Researcher: The target is thymidylate synthase from an unclassified Sphingomonas, possibly just one domain of it.

Target sequence: MLIHRQGEWLSAVIGSQSVMMSTETGNYLSLSRIGSRIWELIAQPISLSALCDRLMQDFDVHPDLCRTEVEAFLQALVKHQAVSLSSAAG

Starting nanobody, numbered sequentially: QVQLVQSGGGLVQAGGSLRLSCAASVRIRSIPGMGWYRQAPGKQRELVADIFSGGSTNYADSGKGRFTISRDNAKNTVYLQMNRLKPEDTAVYYCHAELDTFFSDDAWGQGTQVTVSS

Computed backbone of the complex, before any changes:
Amino acid sequence: MLIHRQGEWLSAVIGSQSVMMSTETGNYLSLSRIGSRIWELIAQPISLSALCDRLMQDFDVHPDLCRTEVEAFLQALVKHQAVSLSSAAG
Amino acid sequence: QVQLVQSGGGLVQAGGSLRLSCAASVRIRSIPGMGWYRQAPGKQRELVADIFSGGSTNYADSGKGRFTISRDNAKNTVYLQMNRLKPEDTAVYYCHAELDTFFSDDAWGQGTQVTVSS
């Protein structure tokens, strides 16, 4: 599964968190420390496996992070038209 | 809206102990993370300890070995046991809940003063 940023979003970092606004819909998203890092990491297309590996490295002290929760967050971003997901060919 | 109500705190001599309590208005099993922060006069607020829904804990170096975070799911309460207190532990202590792992959604308790006299 390959993760792509989608749409036109303006973002600002506030401390460790981010606020994003879609210039297309006017919707806002406020991202936690971990959500903000995910947004940074998907600036270029990335596989779910690679994303999860990076998150476990970055948030070594947040042991409850897991693949299923990351997938749910990505689906929420798809719903907000901030991300598109494509199956990796083979 | 999640409310966090703190109790405990107060004045204690150096070497003493205190236990802070934080009661949540919702089931804490459904809250991804809870913890304690503190802020001394003129300083930035800093993490003291976190406990996550899976039971894992995290401690800042300043209190490691002296402070213990725990929870009682039946009472919807998180505790901070502080032992061997030092004057530099003097601060306002805040209970914190991380209501969502990925989106900003936090709740804070009202704060309780802890004063450690020499």

Modeller: All structures and outcomes here are computed predictions, and none has been checked by experiment.

Researcher: What does G33→I/T101→Y/S104→V do? Binder G33 has no stable contact, T101's backbone hydrogen-bonds to target S32, and S104 bonds to target Q17, S30 and L31.

Modeller: It is predicted to bind better and becomes the best design so far. Y101 keeps the backbone bond and packs against target L65 and E69. V104 keeps a backbone pairing with target S30 and rests on Q17, S30 and L31. Binder I33 grazes the target, D50 gains a salt bridge to target R33, and F52 settles on target I34 and V61. Added packing probably helps, though no single replacement can take credit.

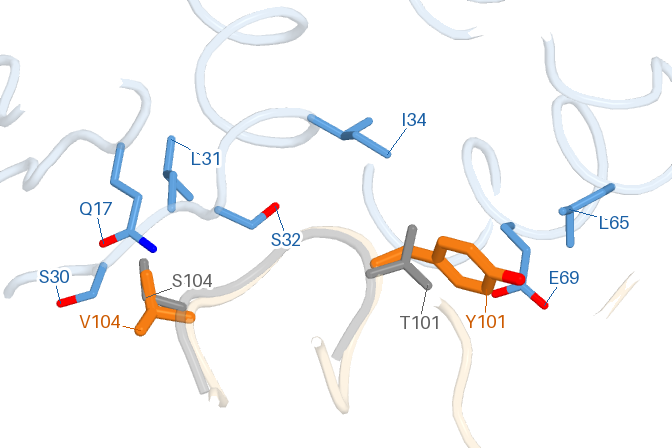
S104→V and T101→Y near target Q17, S30, L65 and E69, with old side chains gray, new ones orange and target residues blue. Each close-up shows one of several predicted models, with close polar atoms joined by dashes; the text counts only contacts that most of the models share.

Researcher: And Y101→P/V104→D, at those same CDR3 positions beside target S32 and S30?

Modeller: Predicted binding is far worse, and no reliable pose emerges. Losing the ring while putting charge where valine packed may be too disruptive.

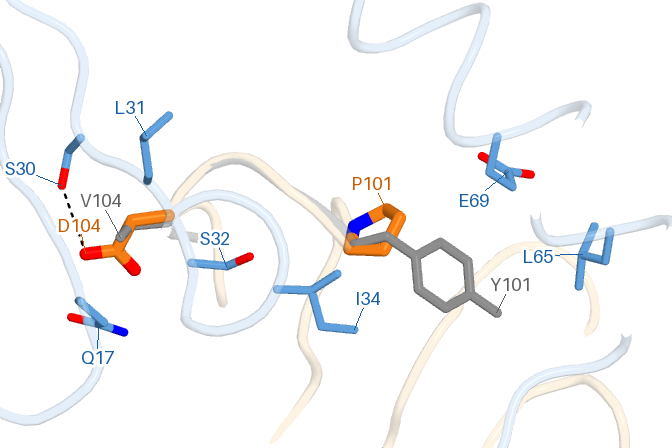
V104→D and Y101→P near target S30, S32 and E69.

Researcher: In CDR2, S53 now has no lasting contact and S56 only brushes target D60 and H62. What about S53→R/S56→F?

Modeller: This candidate is predicted to bind better, so both replacements stay. R53 forms a salt bridge with target E69, and F56 lies against target H62. The longer side chains seem to reach partners that serine cannot.

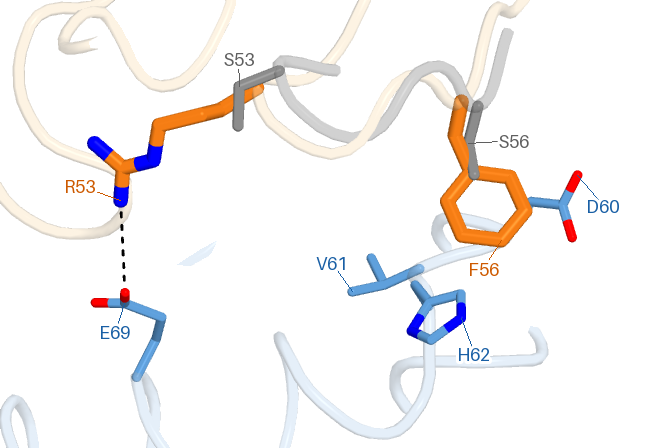
S56→F and S53→R near target D60, V61, H62 and E69.

Researcher: How about I28→L/D106→E? Binder I28 has no steady contact, and D106 hydrogen-bonds to target Q17.

Modeller: The pair is predicted to bind better and is carried forward. L28 still has no steady partner and E106 makes the same bond, so the contacts don't explain the gain.

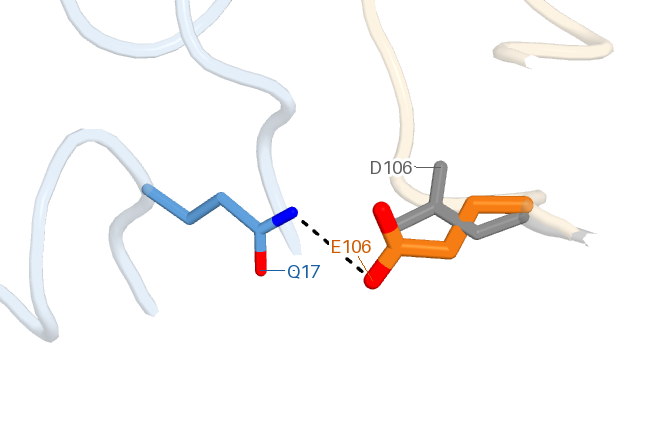
D106→E beside target Q17.

Researcher: What happens with P32→A/D100→S? Binder P32 has no regular contact, and D100 just grazes target S32.

Modeller: It is predicted to bind far worse. Neither new residue holds a contact. Proline's rigidity may help shape CDR1, but that is conjecture.

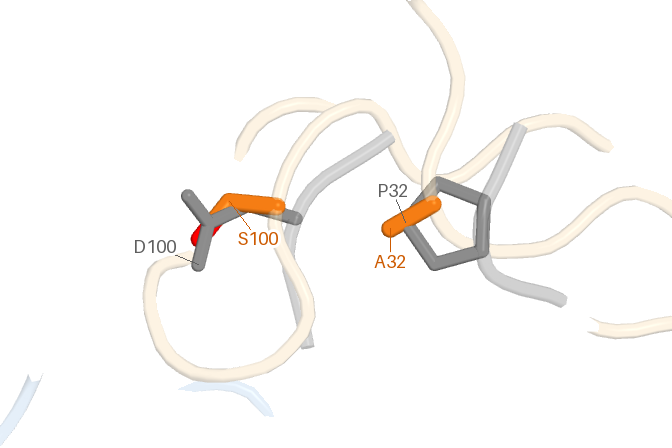
D100→S and P32→A, with no target residue close enough to draw.

Researcher: Neither binder R29 nor G54 keeps a contact. What does R29→S/G54→Q give?

Modeller: Predicted binding is about the same, so the best design so far stands. S29 has no partner and Q54 only skims target L65, apparently adding little.

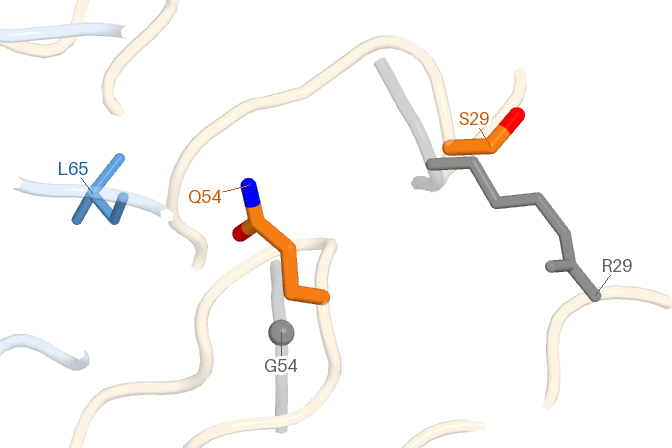
G54→Q and R29→S, with target L65.

Researcher: And R29→S/G54→Q/E98→N? Binder E98 forms a salt bridge with target R33.

Modeller: That is predicted to bind worse. Q54 packs against target L65, but neutral N98 merely brushes target S32. Its salt bridge is gone, as is binder R53's to target E69. Only E98→N separates this from the previous candidate, which suggests that the acid matters.

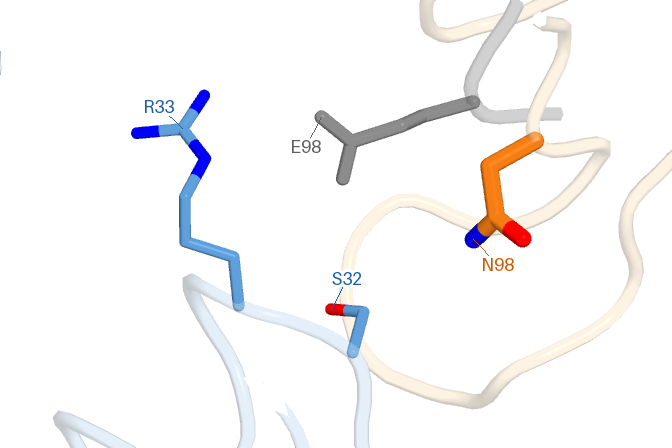
E98→N near target S32 and R33.

Researcher: What about G54→Q/E98→N, leaving binder R29 in place?

Modeller: Again it is predicted to bind worse than the best design so far. The same two salt bridges vanish, so R29→S seems not to be the cause.

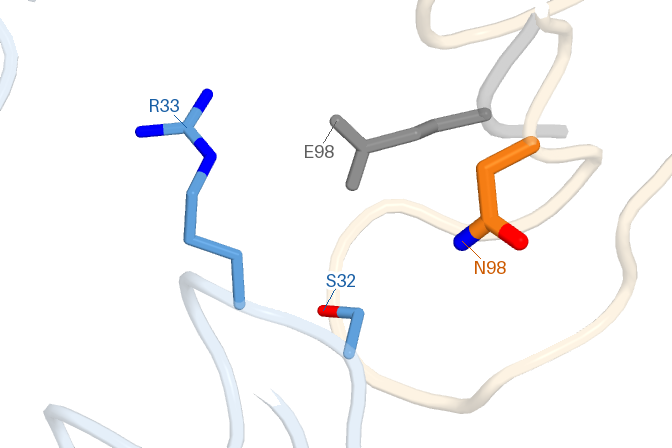
E98→N with target S32 and R33.

Researcher: Suppose it is G54→Q/E98→N/D100→S, also replacing the aspartate that grazes target S32?

Modeller: This too is predicted to bind worse. S100 has no steady contact, and although binder N58 now packs against target F59, that apparently cannot offset the two missing bridges.

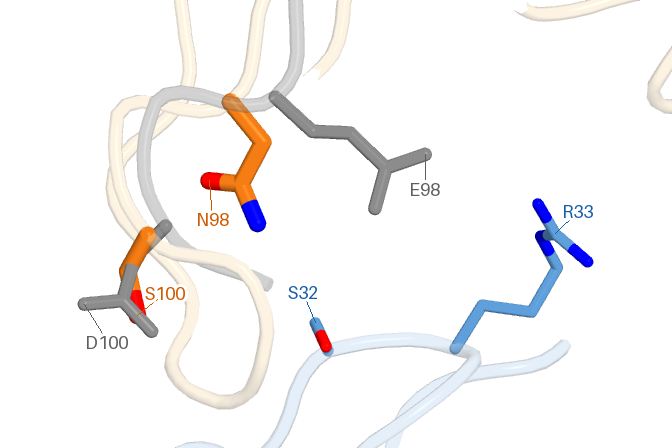
E98→N and D100→S near target S32 and R33.

Researcher: How does Y101→P/V104→P fare? Y101 packs on target E69 and bonds to S32, while V104 pairs with the backbone of target S30.

Modeller: The prediction is far worse binding. P101 keeps the S32 bond but leaves E69. P104 still packs but loses the S30 pairing, plausibly because proline has no backbone NH to donate. Binder E106 also lets go of target Q17.

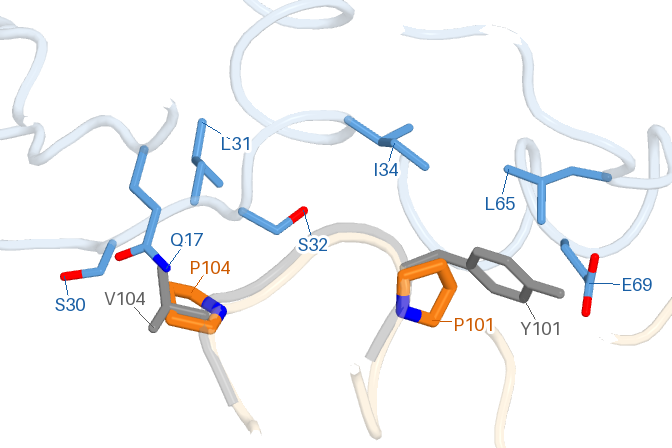
V104→P and Y101→P near target Q17, S30, S32 and E69.

Researcher: And Y101→H/F102→W/V104→S? Between those two positions, binder F102 bonds to target S32 and nestles among target I34, G35, I38, E69, V70 and F73.

Modeller: It is predicted to bind far worse, with no dependable pose. Tryptophan may be too bulky for that pocket, though the other replacements could contribute.

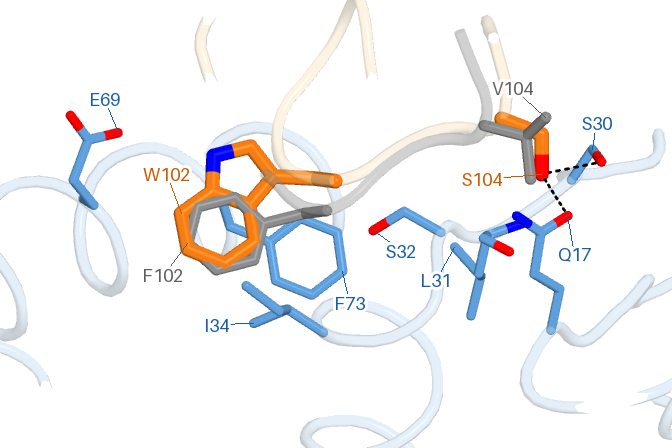
F102→W and V104→S near target S30, S32, I34 and F73.

Researcher: What of F52→S/E98→D? Binder F52 covers target I34 and V61, and E98 pairs with target R33.

Modeller: This candidate is predicted to bind far worse. S52 instead touches target H62 and hydrogen-bonds to D64, and nearby binder residues also pick up those two. D98 has no steady partner, perhaps being too short. The new contacts seem a poor trade for hydrophobic packing and a salt bridge.

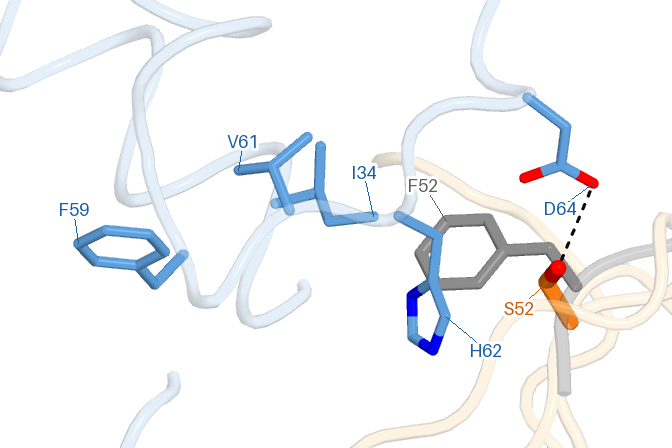
F52→S near target I34, V61, H62 and D64.

Researcher: Consider Y101→R/F103→R/E106→Y. Y101 lies against target E69, F103 against target L31, F73, A76 and L77, and E106 bonds to target Q17.

Modeller: Binding is predicted to be far worse, and the pose is uncertain. Charged arginine is probably ill suited to F103's hydrophobic patch, but its effect isn't isolated.

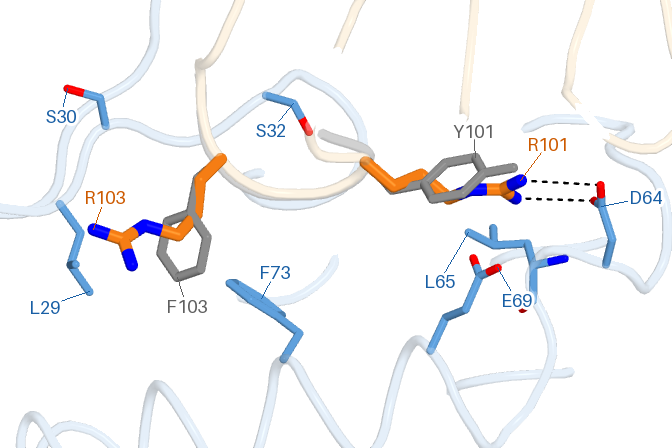
Y101→R and F103→R near target L29, L65, E69 and F73.

Researcher: What about Y101→K/F102→V, replacing the rings against target E69 and in the pocket by target I38?

Modeller: No trustworthy pose is found, and it is predicted to bind far worse. Valine would likely underfill the pocket, while lysine lacks tyrosine's flat packing face.

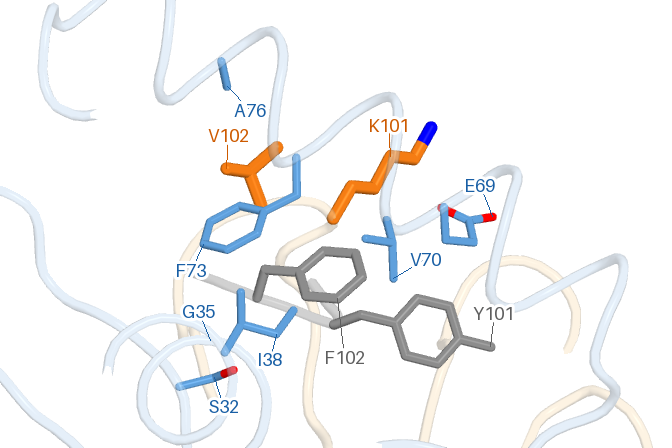
F102→V and Y101→K, laid onto the earlier design's pose, near target S32, I38, E69 and F73.

Researcher: And F52→L/R53→Q/F102→Y? These involve the packing on target I34 and V61, the bridge to target E69, and the pocket.

Modeller: It is predicted to bind far worse, again without a credible pose. Tyrosine's hydroxyl may be unwelcome in a largely nonpolar pocket, but the smaller L52 and uncharged Q53 could equally be responsible.

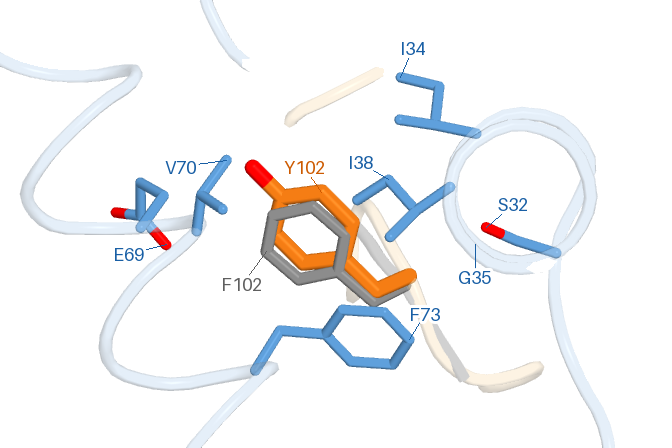
F102→Y among target I34, I38, V70 and F73.

Researcher: What does F52→I/F56→D/Y101→R do? F52 packs on target I34 and V61, F56 on V61 and H62, and Y101 on E69.

Modeller: The model predicts far worse binding. R101 gains a salt bridge to target E69, but I52 shifts to target D64 and D56 only grazes P63. Both bridges to target R33 and the bond to Q17 disappear. One new charge pair apparently cannot cover those losses.

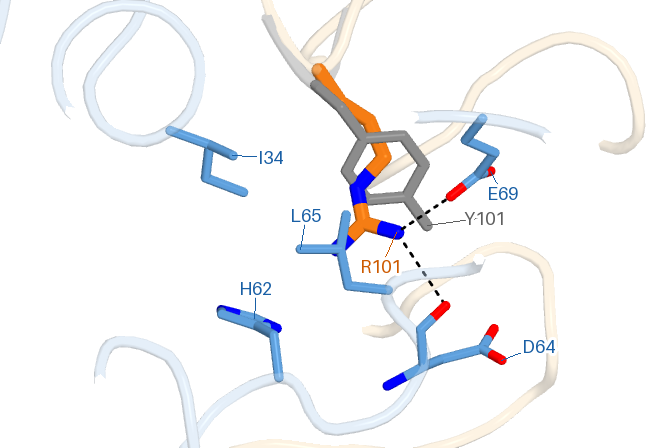
Y101→R near target D64, L65 and E69.

Researcher: How about R53→P/V104→R? R53 bridges to target E69, and V104 rests on target Q17, S30 and L31.

Modeller: It is predicted to bind worse. P53 makes no stable contact, while R104 keeps the S30 backbone pairing and Q17 packing but leaves L31. The lost bridge and reduced packing may both count.

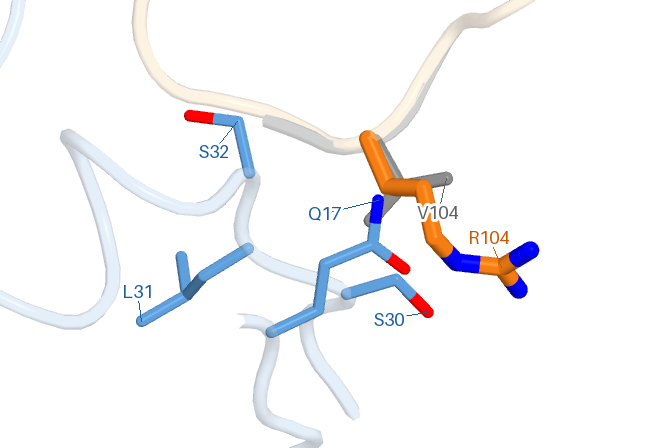
V104→R near target Q17, S30 and L31.

Researcher: And N58→D/Y101→R? Binder N58 lightly touches target F59 and D60, and Y101 packs on target E69.

Modeller: This one is predicted to bind far worse. R101 bridges to target D64 and E69, yet binder D50 loses target R33 and F52 loses target I34 and V61. D58 has no steady contact. Arginine may pull the binder out of position, or target D60 may repel the new acid.

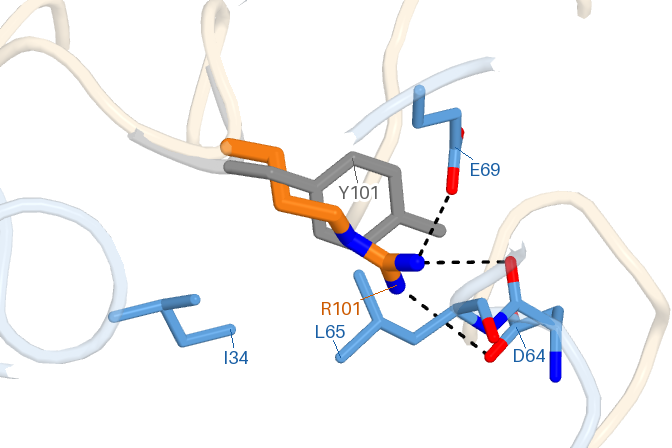
Y101→R with target I34, D64, L65 and E69.

Researcher: Which design is best overall?

Modeller: The one carrying I28→L/G33→I/S53→R/S56→F/T101→Y/S104→V/D106→E. It is predicted to bind far better than the start, with a confidently modelled interface.

Its sequence: QVQLVQSGGGLVQAGGSLRLSCAASVRLRSIPIMGWYRQAPGKQRELVADIFRGGFTNYADSGKGRFTISRDNAKNTVYLQMNRLKPEDTAVYYCHAELDYFFVDEAWGQGTQVTVSS

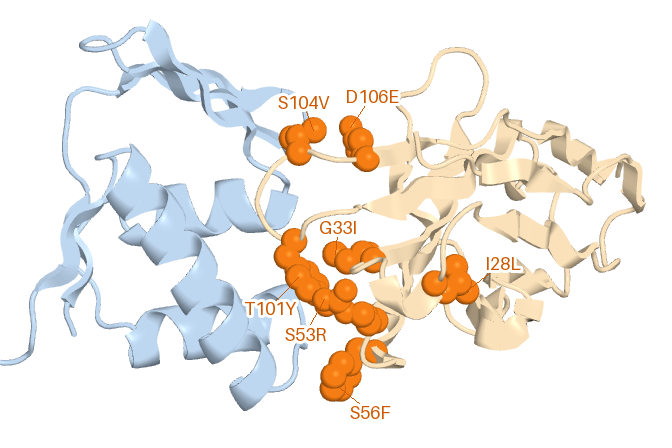
The final complex, with the target pale blue, the binder pale orange and side chains that differ from the start as orange spheres.

Researcher: What does this target want from a binder?

Modeller: The predictions favor a hydrophobic CDR3 held by backbone bonds to target S30 and S32. Binder F102 fills the pocket around target I34, I38, V70 and F73, and F103 covers target L31, F73, A76 and L77. They are flanked by aromatic Y101 against target E69 and compact V104 against target L31. In CDR2, the rings of F52 and F56 cover target I34, V61 and H62.

Around this packing, they favor matched polar partners: binder acids D50 and E98 for target R33, basic R53 for target E69, and E106 for target Q17.

They argue against shortening or neutralizing binder E98, resizing F102, removing the rings at 52, 101 or 103, putting proline at 104, or replacing P32. Most of these warnings come from combined replacements, so individual blame is uncertain. In these models, a new salt bridge does not pay when established packing and charge pairs are lost with it.